# Substitutions in a nanobody directed at a Spirochaetota thioredoxin

The target was a thioredoxin from Spirochaetota: MIQKLNAEQCGQAMKDGEFDAAIRNAAARVAIILTQSWCPQWPMMRSWLEKGAQEAGAEVFFVEYDREAFFEPFMAFKEDTLGNRNVPYVRYYRDGSLVAQSNYLAKDGFVKNFSR

The starting binder was a 126-residue nanobody: QVQLVESGGGLVQAGGSLRLSCAASGRTSRLYAMGWFRQAQGKEREFVATIILDDGSTYYTNSVKGRFTISRDDATNTVYLQMNSLKPEDTAIYYCAASREYFGDYPYLPGPYAYWGQGTQVTVSS

The two are predicted to dock like this:
């Protein structure tokens, strides 16, 4: 399943420096995708994302943060706190723990990152 | 929070030159690139040129190559657009823009540029 992060979830992440445990533990494997609407790689990723999530047995959350009222502070959080200045940016969690990070990957690379 | 202030616009005869400046202030240490877009009356905003602040790499739209040069002054967080051999079709409002996000192969898209100036008018008379 692919779900959009809401403002409260993004606000909590900015305040605490990490996404809440309820999100990170929504399943045994969770991906969180931080992206912007202008990025051509995001639609490419979107075209296979549902199938990739099924193959990985993962829940997927995303935000197009450039379309949100919290755009600038969330961008700063992503770049300064989470340490990634590219889009799309994917965080991979297993049992609530971050096990990998990436930018754009094809479906097989996405699935493989949960096994790190 | 970055503020961009353009200067150097004005009226010039065709074939003439102008130099635009864009001064960045605020939290400038995180900027990745600074560049210029322009918008002629009745048209969409279009990419002109950009420079990557770390390595000095430059990108230009085809219609300005060989006539316009983008450069930077690292000491003052200022970017310049030297516009030579100006033509009436260069008439537009010129906007300075800056990005924190890397734009990959897409320097010409406005989306990566989170910060924009107010614009400065350039008018090239025939």
């Amino acid at each position: 399943m692919i779900q959009k992060l809401n403002a409260e979830q993004c606000g909590q992440a900015m305040k605490d420096g990490e996404f809440d445990a309820a999100i990170r533990n929504a399943a045994a494997r969770v991906a969180i995708i931080l992206t912007q609407s202008w990025c051509p790689q995001w639609p490419m990723m979107r075209s296979w994302l549902e199938k990739g999530a099924q193959e990985a047995g993962a829940e997927v959350f995303f935000v197009e943060y450039d379309r949100e009222a919290f755009f600038e502070p969330f961008m700063a959080f992503k770049e300064d706190t989470l340490g990634n200045r590219n889009v799309p940016y994917v965080r991979y969690y297993r049992d609530g723990s971050l096990v990998a990070q990436s930018n754009y990957l094809a479906k097989d690379g996405f699935v493989k990152n949960f096994s790190r | 929070q970055v503020q961009l202030v353009e200067s150097g616009g004005g009226l010039v005869q065709a074939g003439g030159s102008l130099r635009l400046s864009c001064a960045a202030s605020g939290r400038t240490s995180r900027l990745y690139a600074m560049g210029w877009f322009r918008q002629a009356q009745g048209k969409e905003r279009e990419f002109v040129a950009t420079i990557i602040l770390d390595d000095g790499s430059t990108y230009y739209t085809n219609s300005v190559k060989g006539r316009f040069t983008i450069s930077r002054d690292d000491a003052t967080n200022t970017v310049y657009l030297q516009m030579n051999s100006l033509k009436p079709e260069d008439t537009a409002i010129y906007y300075c823009a800056a990005s924190r996000e890397y734009f990959g192969d897409y320097p010409y898209l406005p989306g990566p540029y989170a910060y924009w100036g107010q614009g400065t008018q350039v008018t090239v008379s025939s």

The site combined the target's loop residues Gln36, Trp38 and Arg85 to Val87 with helical residues, including Pro40 and a stretch from Phe71 to Asp80. Trp38, Phe71 and Met75 offered nonpolar surface, while Glu72, Lys78, Glu79, Asp80 and Arg85 supplied charge. The nanobody approached mainly through its third complementarity-determining loop, CDR3, with help from CDR1 and its first residue. Numbering here is sequential along each chain and follows no antibody scheme.

All structures and effects on binding were computed rather than measured, with each outcome reflecting how a predicted interface was rated. Each variant was built on, and compared with, the best design so far, called the parent sequence.

## Glutamate 101 to phenylalanine

Glu101 in CDR3 hydrogen-bonded to the target's Gln36 and Tyr65, formed a salt bridge with Lys78 and lay against Met75. It also made a backbone hydrogen bond to Glu79, whose negative charge sat close to its own. Phenylalanine was predicted to be very harmful. No reliable binding pose emerged, perhaps because a rigid ring fitted poorly where the polar contacts had been.

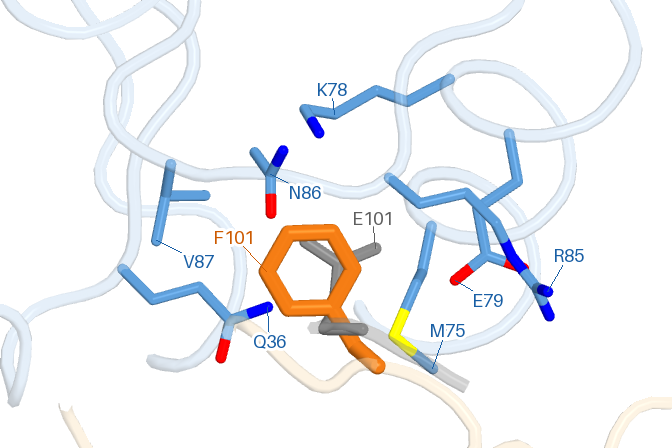
Glutamate 101 to phenylalanine, with the old side chain gray, the new one orange and target residues, including Gln36, Lys78 and Glu79, blue. Each close-up shows one of several predicted models, with close polar atoms joined by dashes; a bond that most other predictions lack is treated as absent in the text.

## Tyrosine 106 to valine

Tyr106 in CDR3 rested on the target's Pro40. The valine variant scored about level with the parent sequence and was not kept. Val106 leaned on the target's Trp38 instead, suggesting that one nonpolar contact could stand in for another.

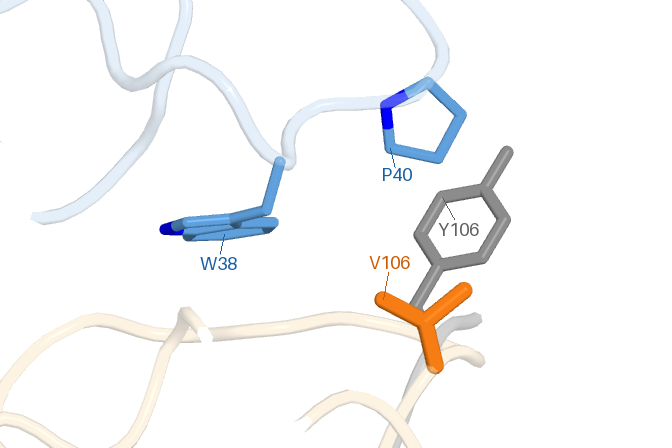
Tyrosine 106 to valine, beside the target's Trp38 and Pro40.

## Glutamate 101 to tryptophan

Tryptophan replaced the glutamate that bonded to the target's Gln36, Tyr65 and Lys78. The predicted effect was strongly negative. The nanobody could not be placed with confidence, and as with phenylalanine, aromatic bulk was a plausible cause.

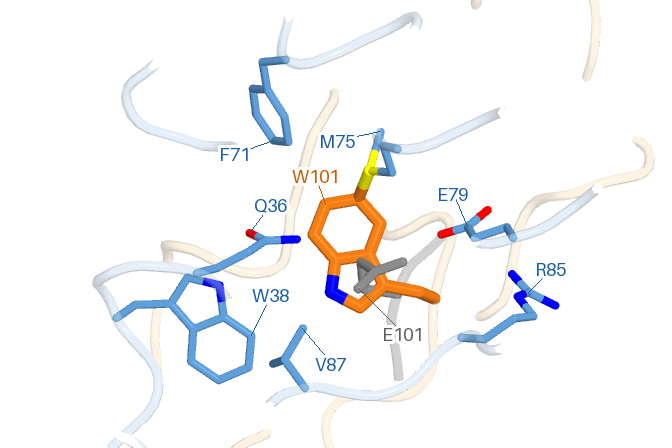
Glutamate 101 to tryptophan, among target residues including Trp38, Met75 and Val87.

## Tyrosine 32 to leucine, glutamate 101 to asparagine, proline 112 to threonine

Tyr32 in CDR1 only grazed the target's Arg85. In CDR3, Glu101 held its polar network and Pro112 lay against the target's Trp38. This variant scored far below the parent sequence. It gave no dependable pose, and the loss could not be assigned to any one substitution.

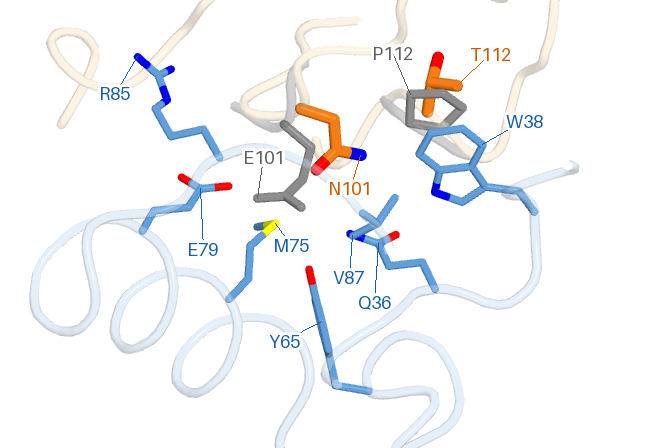
Glutamate 101 to asparagine and proline 112 to threonine, overlaid on the parent pose near the target's Gln36, Trp38 and Tyr65.

## Leucine 31 to isoleucine, phenylalanine 103 to leucine, proline 112 to lysine

Leu31 in CDR1 brushed the target's Arg85, while Phe103 in CDR3 lightly touched Trp38, the ring that Pro112 sat against. Together the substitutions were predicted to be very harmful, leaving the pose uncertain. A long, charged lysine may have suited that ring poorly, though this variant did not isolate it.

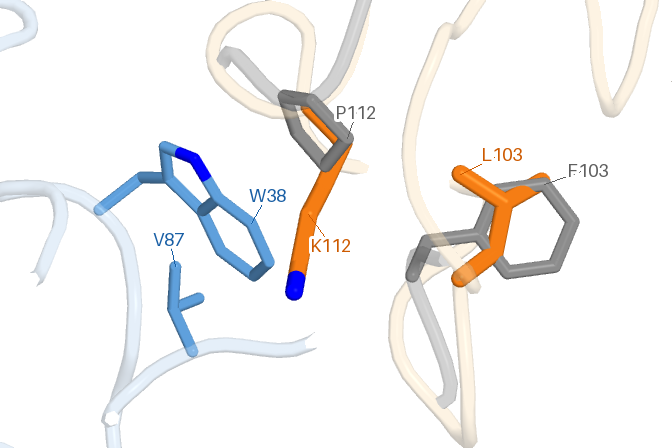
Proline 112 to lysine and phenylalanine 103 to leucine, overlaid on the parent pose by the target's Trp38 and Val87.

## Glycine 111 to alanine

Gly111 in CDR3 made only glancing contact with the target's Gln36 and Trp38. Adding a methyl group had a strongly negative predicted effect, and no convincing complex formed. Glycine fits tight spaces and allows unusual backbone angles, either of which may have mattered here.

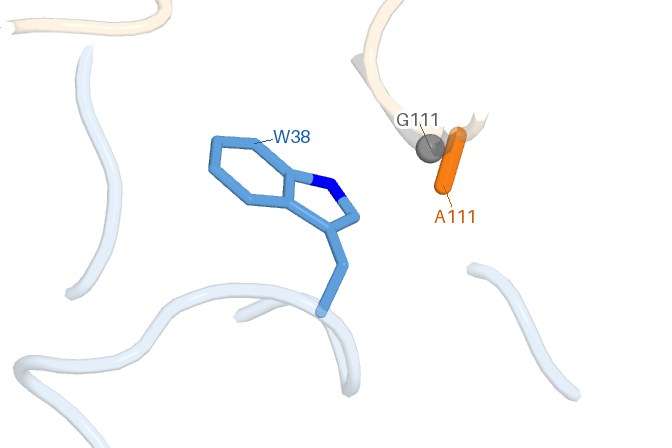
Glycine 111 to alanine, next to the target's Trp38.

## Arginine 100 to asparagine, proline 112 to methionine, tyrosine 115 to arginine

In CDR3, Arg100 formed salt bridges with the target's Glu79 and Asp80, Pro112 met Trp38, and Tyr115 hydrogen-bonded to Glu72. The variant scored far below the parent sequence and had no trustworthy pose. Neutral asparagine could not have kept the salt bridges, but any of the three changes might have been responsible.

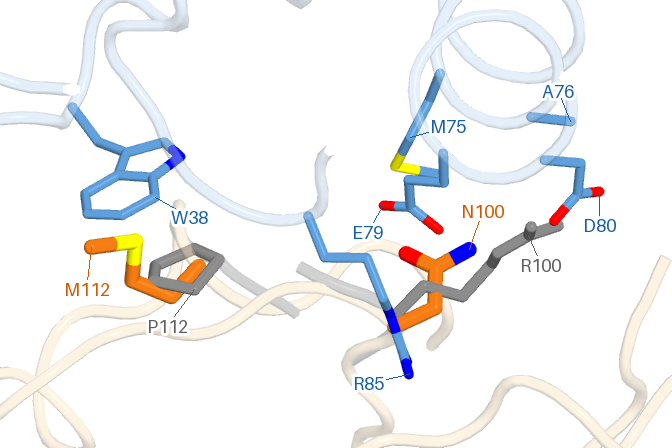
Arginine 100 to asparagine and proline 112 to methionine, overlaid on the parent pose near the target's Trp38, Glu79 and Asp80.

## Glutamate 101 to proline

Proline replaced Glu101, which paired with the target's Lys78 and made a backbone hydrogen bond to Glu79. This was predicted to be very harmful, and the binding geometry became uncertain. Proline restricts the backbone and lacks an amide hydrogen, so it may have distorted CDR3.

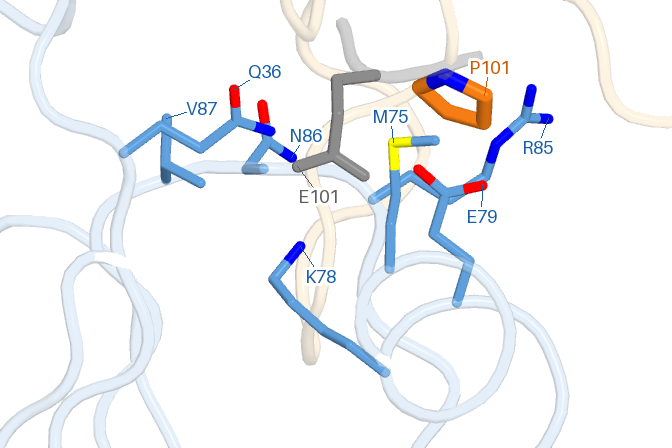
Glutamate 101 to proline, overlaid on the parent pose near the target's Met75, Lys78 and Glu79.

## Proline 112 to valine

Pro112, which lay on the target's Trp38, was now changed alone. Valine scored far below the parent sequence, with no reliable placement. Nonpolar character was evidently not enough, and branching close to the backbone may have crowded the ring.

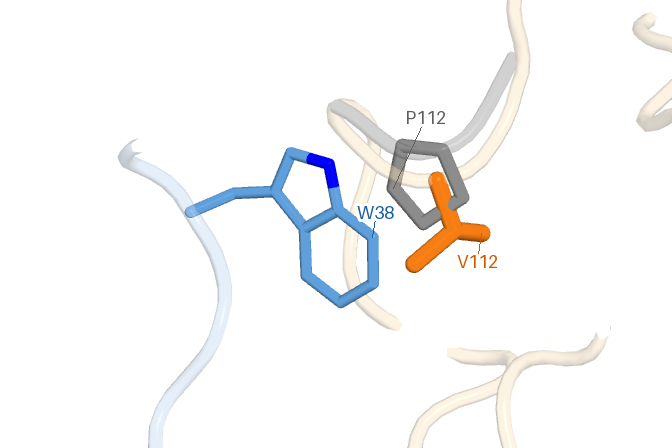
Proline 112 to valine, beside the target's Trp38.

## Proline 112 to arginine

A long, positive side chain replaced the compact proline against the target's Trp38. The predicted effect was strongly negative, and the pose was unresolved. Arginine can stack on tryptophan, but there was possibly too little room here.

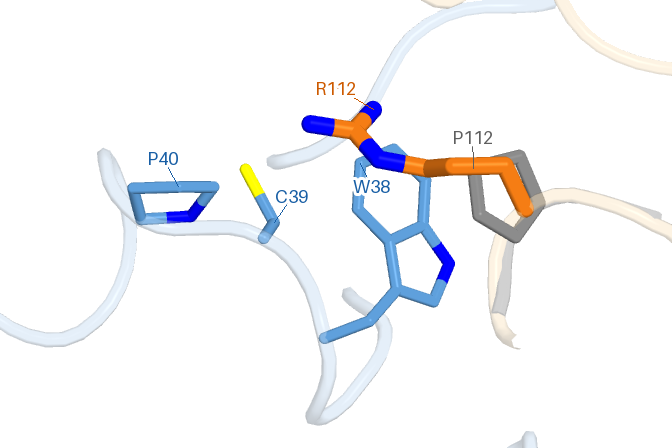
Proline 112 to arginine, overlaid on the parent pose by the target's Trp38, Cys39 and Pro40.

## Leucine 31 to isoleucine

Leu31 in CDR1, in marginal contact with the target's Arg85, was exchanged for its isomer. The substitution was predicted to be harmless but brought no gain, so it was not kept. Ile31 made no consistent target contact. The earlier loss with this substitution therefore probably came from its companions at positions 103 and 112.

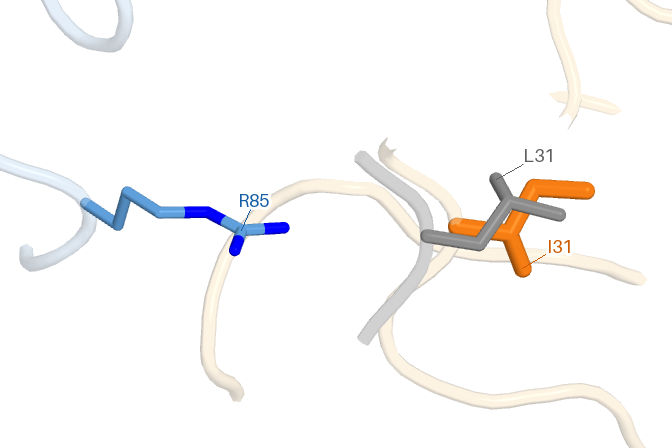
Leucine 31 to isoleucine, near the target's Arg85.

## Glutamate 101 to leucine

Leucine removed the carboxylate that bonded to the target's Gln36, Tyr65 and Lys78 and sat near Glu79. This variant scored far above the parent sequence and took its place.

Leu101 nestled against different target residues: Trp38, Arg85, Asn86 and Val87. The nanobody's Leu109 also gained packing on Trp38, and Gly111 gained a backbone hydrogen bond to it, while some packing on the target's Phe71, Glu72 and Ala76 disappeared.

Burying a charge near a like charge is costly, even with hydrogen bonds to compensate. Yet phenylalanine, tryptophan and proline had removed that charge too. The likelier distinction was shape, with a flexible, medium-sized aliphatic side chain fitting where rings did not.

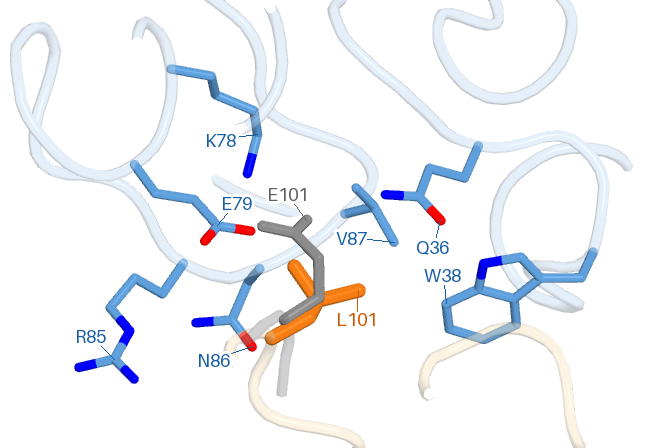
Glutamate 101 to leucine, among target residues including Trp38, Arg85, Asn86 and Val87.

## Arginine 30 to asparagine, leucine 109 to methionine, alanine 114 to tyrosine

Arg30 in CDR1 formed a salt bridge with the target's Asp80 but lay near the similarly charged Arg85. In CDR3, Leu109 touched the target's Trp38 and Pro40, and Ala114 touched Met75. The combination was predicted to be helpful and became the parent sequence.

Tyr114 spread across the target's Phe71, Glu72 and Met75 and hydrogen-bonded to Glu72. Asn30 kept a backbone hydrogen bond to Arg85 while shedding both the salt bridge and the repulsion, and Met109 retained leucine's partners. The nanobody's Gln1 and Gly111 lost backbone hydrogen bonds. Wider coverage of the helix may have helped, but the individual contributions were not separated.

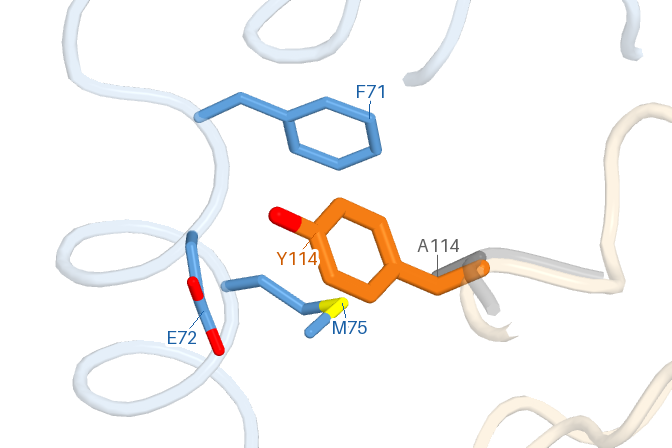
Alanine 114 to tyrosine, beside the target's Phe71, Glu72 and Met75.

## Tyrosine 102 to histidine

Tyr102 in CDR3 lay along the target's Arg85 and Asn86, with a hydrogen bond joining its backbone to that of Arg85. The predicted effect of histidine was neutral, and tyrosine stayed. His102 lost the packing but kept the main-chain bond, which was perhaps the more important contact.

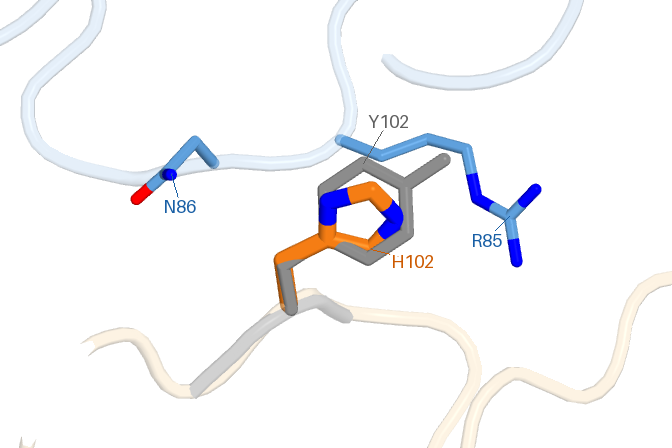
Tyrosine 102 to histidine, with the target's Arg85 and Asn86.

## Methionine 109 to tyrosine, glycine 111 to lysine, tyrosine 114 to leucine

Met109 rested on the target's Trp38 and Pro40, Gly111 skimmed Gln36 and Trp38, and Tyr114 covered Phe71, Glu72 and Met75. The variant scored far below the parent sequence. Tyr109 kept only Trp38, and Leu114 lost Phe71 and the hydrogen bond to Glu72. Lys111 reached the target's Asp66 and Phe71, but these new contacts apparently did not compensate.

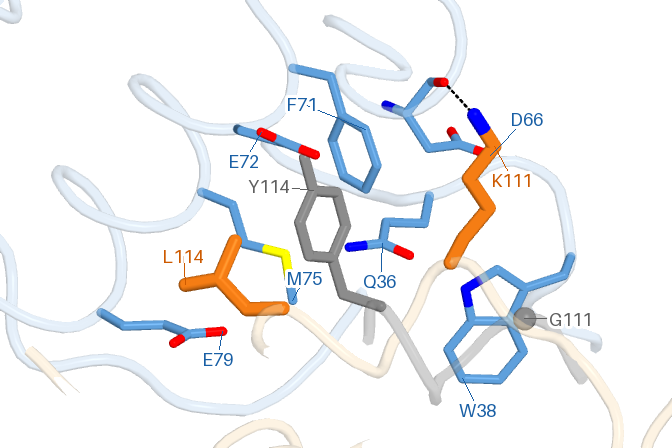
Tyrosine 114 to leucine and glycine 111 to lysine, among target residues including Asp66, Phe71 and Glu72.

## Tyrosine 114 to leucine

This variant changed only Tyr114, the partner of the target's Phe71, Glu72 and Met75. Leucine was predicted to be very harmful. It still touched Phe71 and Met75 but lost both packing and hydrogen bonding with Glu72, suggesting that this patch favored a broad ring with a polar tip.

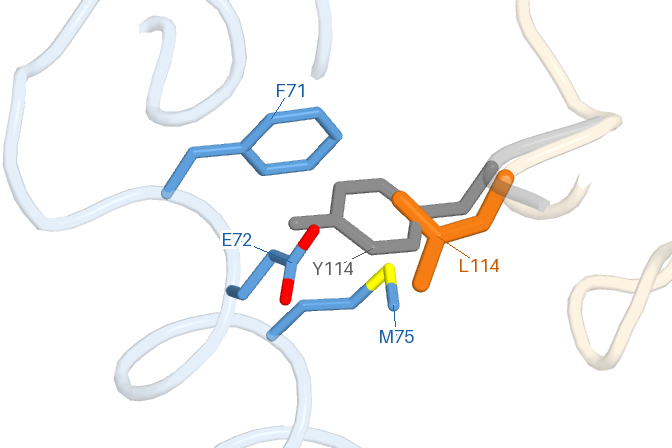
Tyrosine 114 to leucine, against the target's Phe71, Glu72 and Met75.

## Proline 112 to alanine

Pro112, still against the target's Trp38, was trimmed to alanine. The predicted effect was positive, and the substitution was kept.

Ala112 held the same contact, and neighboring Gly111 regained its backbone hydrogen bond to Trp38. The nanobody's Tyr102 added a hydrogen bond to Arg85 and Tyr106 reached Gln41, although Met109 left Pro40. A smaller, less constrained residue may have let the loop settle in a way that valine and arginine could not, though those were tried in an earlier parent sequence.

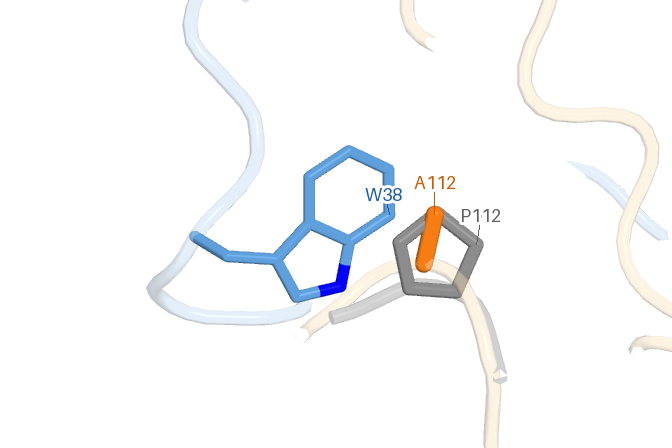
Proline 112 to alanine, beside the target's Trp38.

## The resulting design and what the target wants

The best design overall was: QVQLVESGGGLVQAGGSLRLSCAASGRTSNLYAMGWFRQAQGKEREFVATIILDDGSTYYTNSVKGRFTISRDDATNTVYLQMNSLKPEDTAIYYCAASRLYFGDYPYMPGAYYYWGQGTQVTVSS

It carried arginine 30 to asparagine, glutamate 101 to leucine, leucine 109 to methionine, proline 112 to alanine and alanine 114 to tyrosine. Its interface was confidently predicted and scored far above that of the starting nanobody.

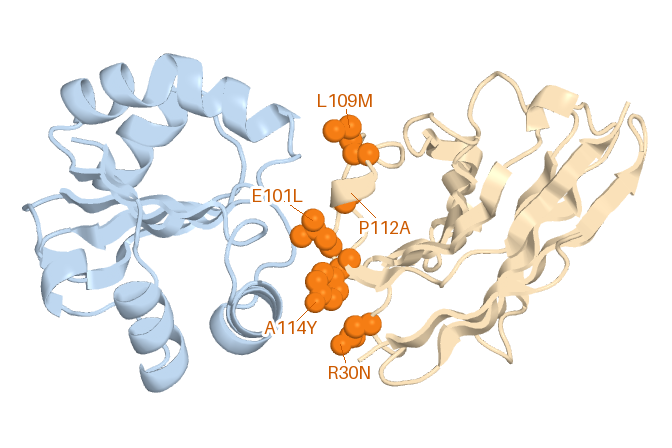
The whole final complex, with the target pale blue, the nanobody pale orange and side chains that differ from the start as orange spheres.

The predictions favored a CDR3 that fitted closely around the target's Trp38, with aliphatic leucine at binder position 101, glycine at 111 and small alanine at 112. Leucine or methionine at 109 touched the same ring. At 114 they favored tyrosine, which both covered the target's Phe71 and Met75 and hydrogen-bonded to Glu72.

Polar support in the modelled complex came from the binder's Arg100, which paired with the target's Glu79 and Asp80 but was never changed alone, and from backbone hydrogen bonds linking positions 30 and 102 to Arg85. Binder positions 31, 102 and 106 each tolerated the one alternative tried. The predictions argued against aromatic residues, proline or the original glutamate at 101, even a methyl group at 111, branched or long side chains at 112, and leucine in place of tyrosine at 114.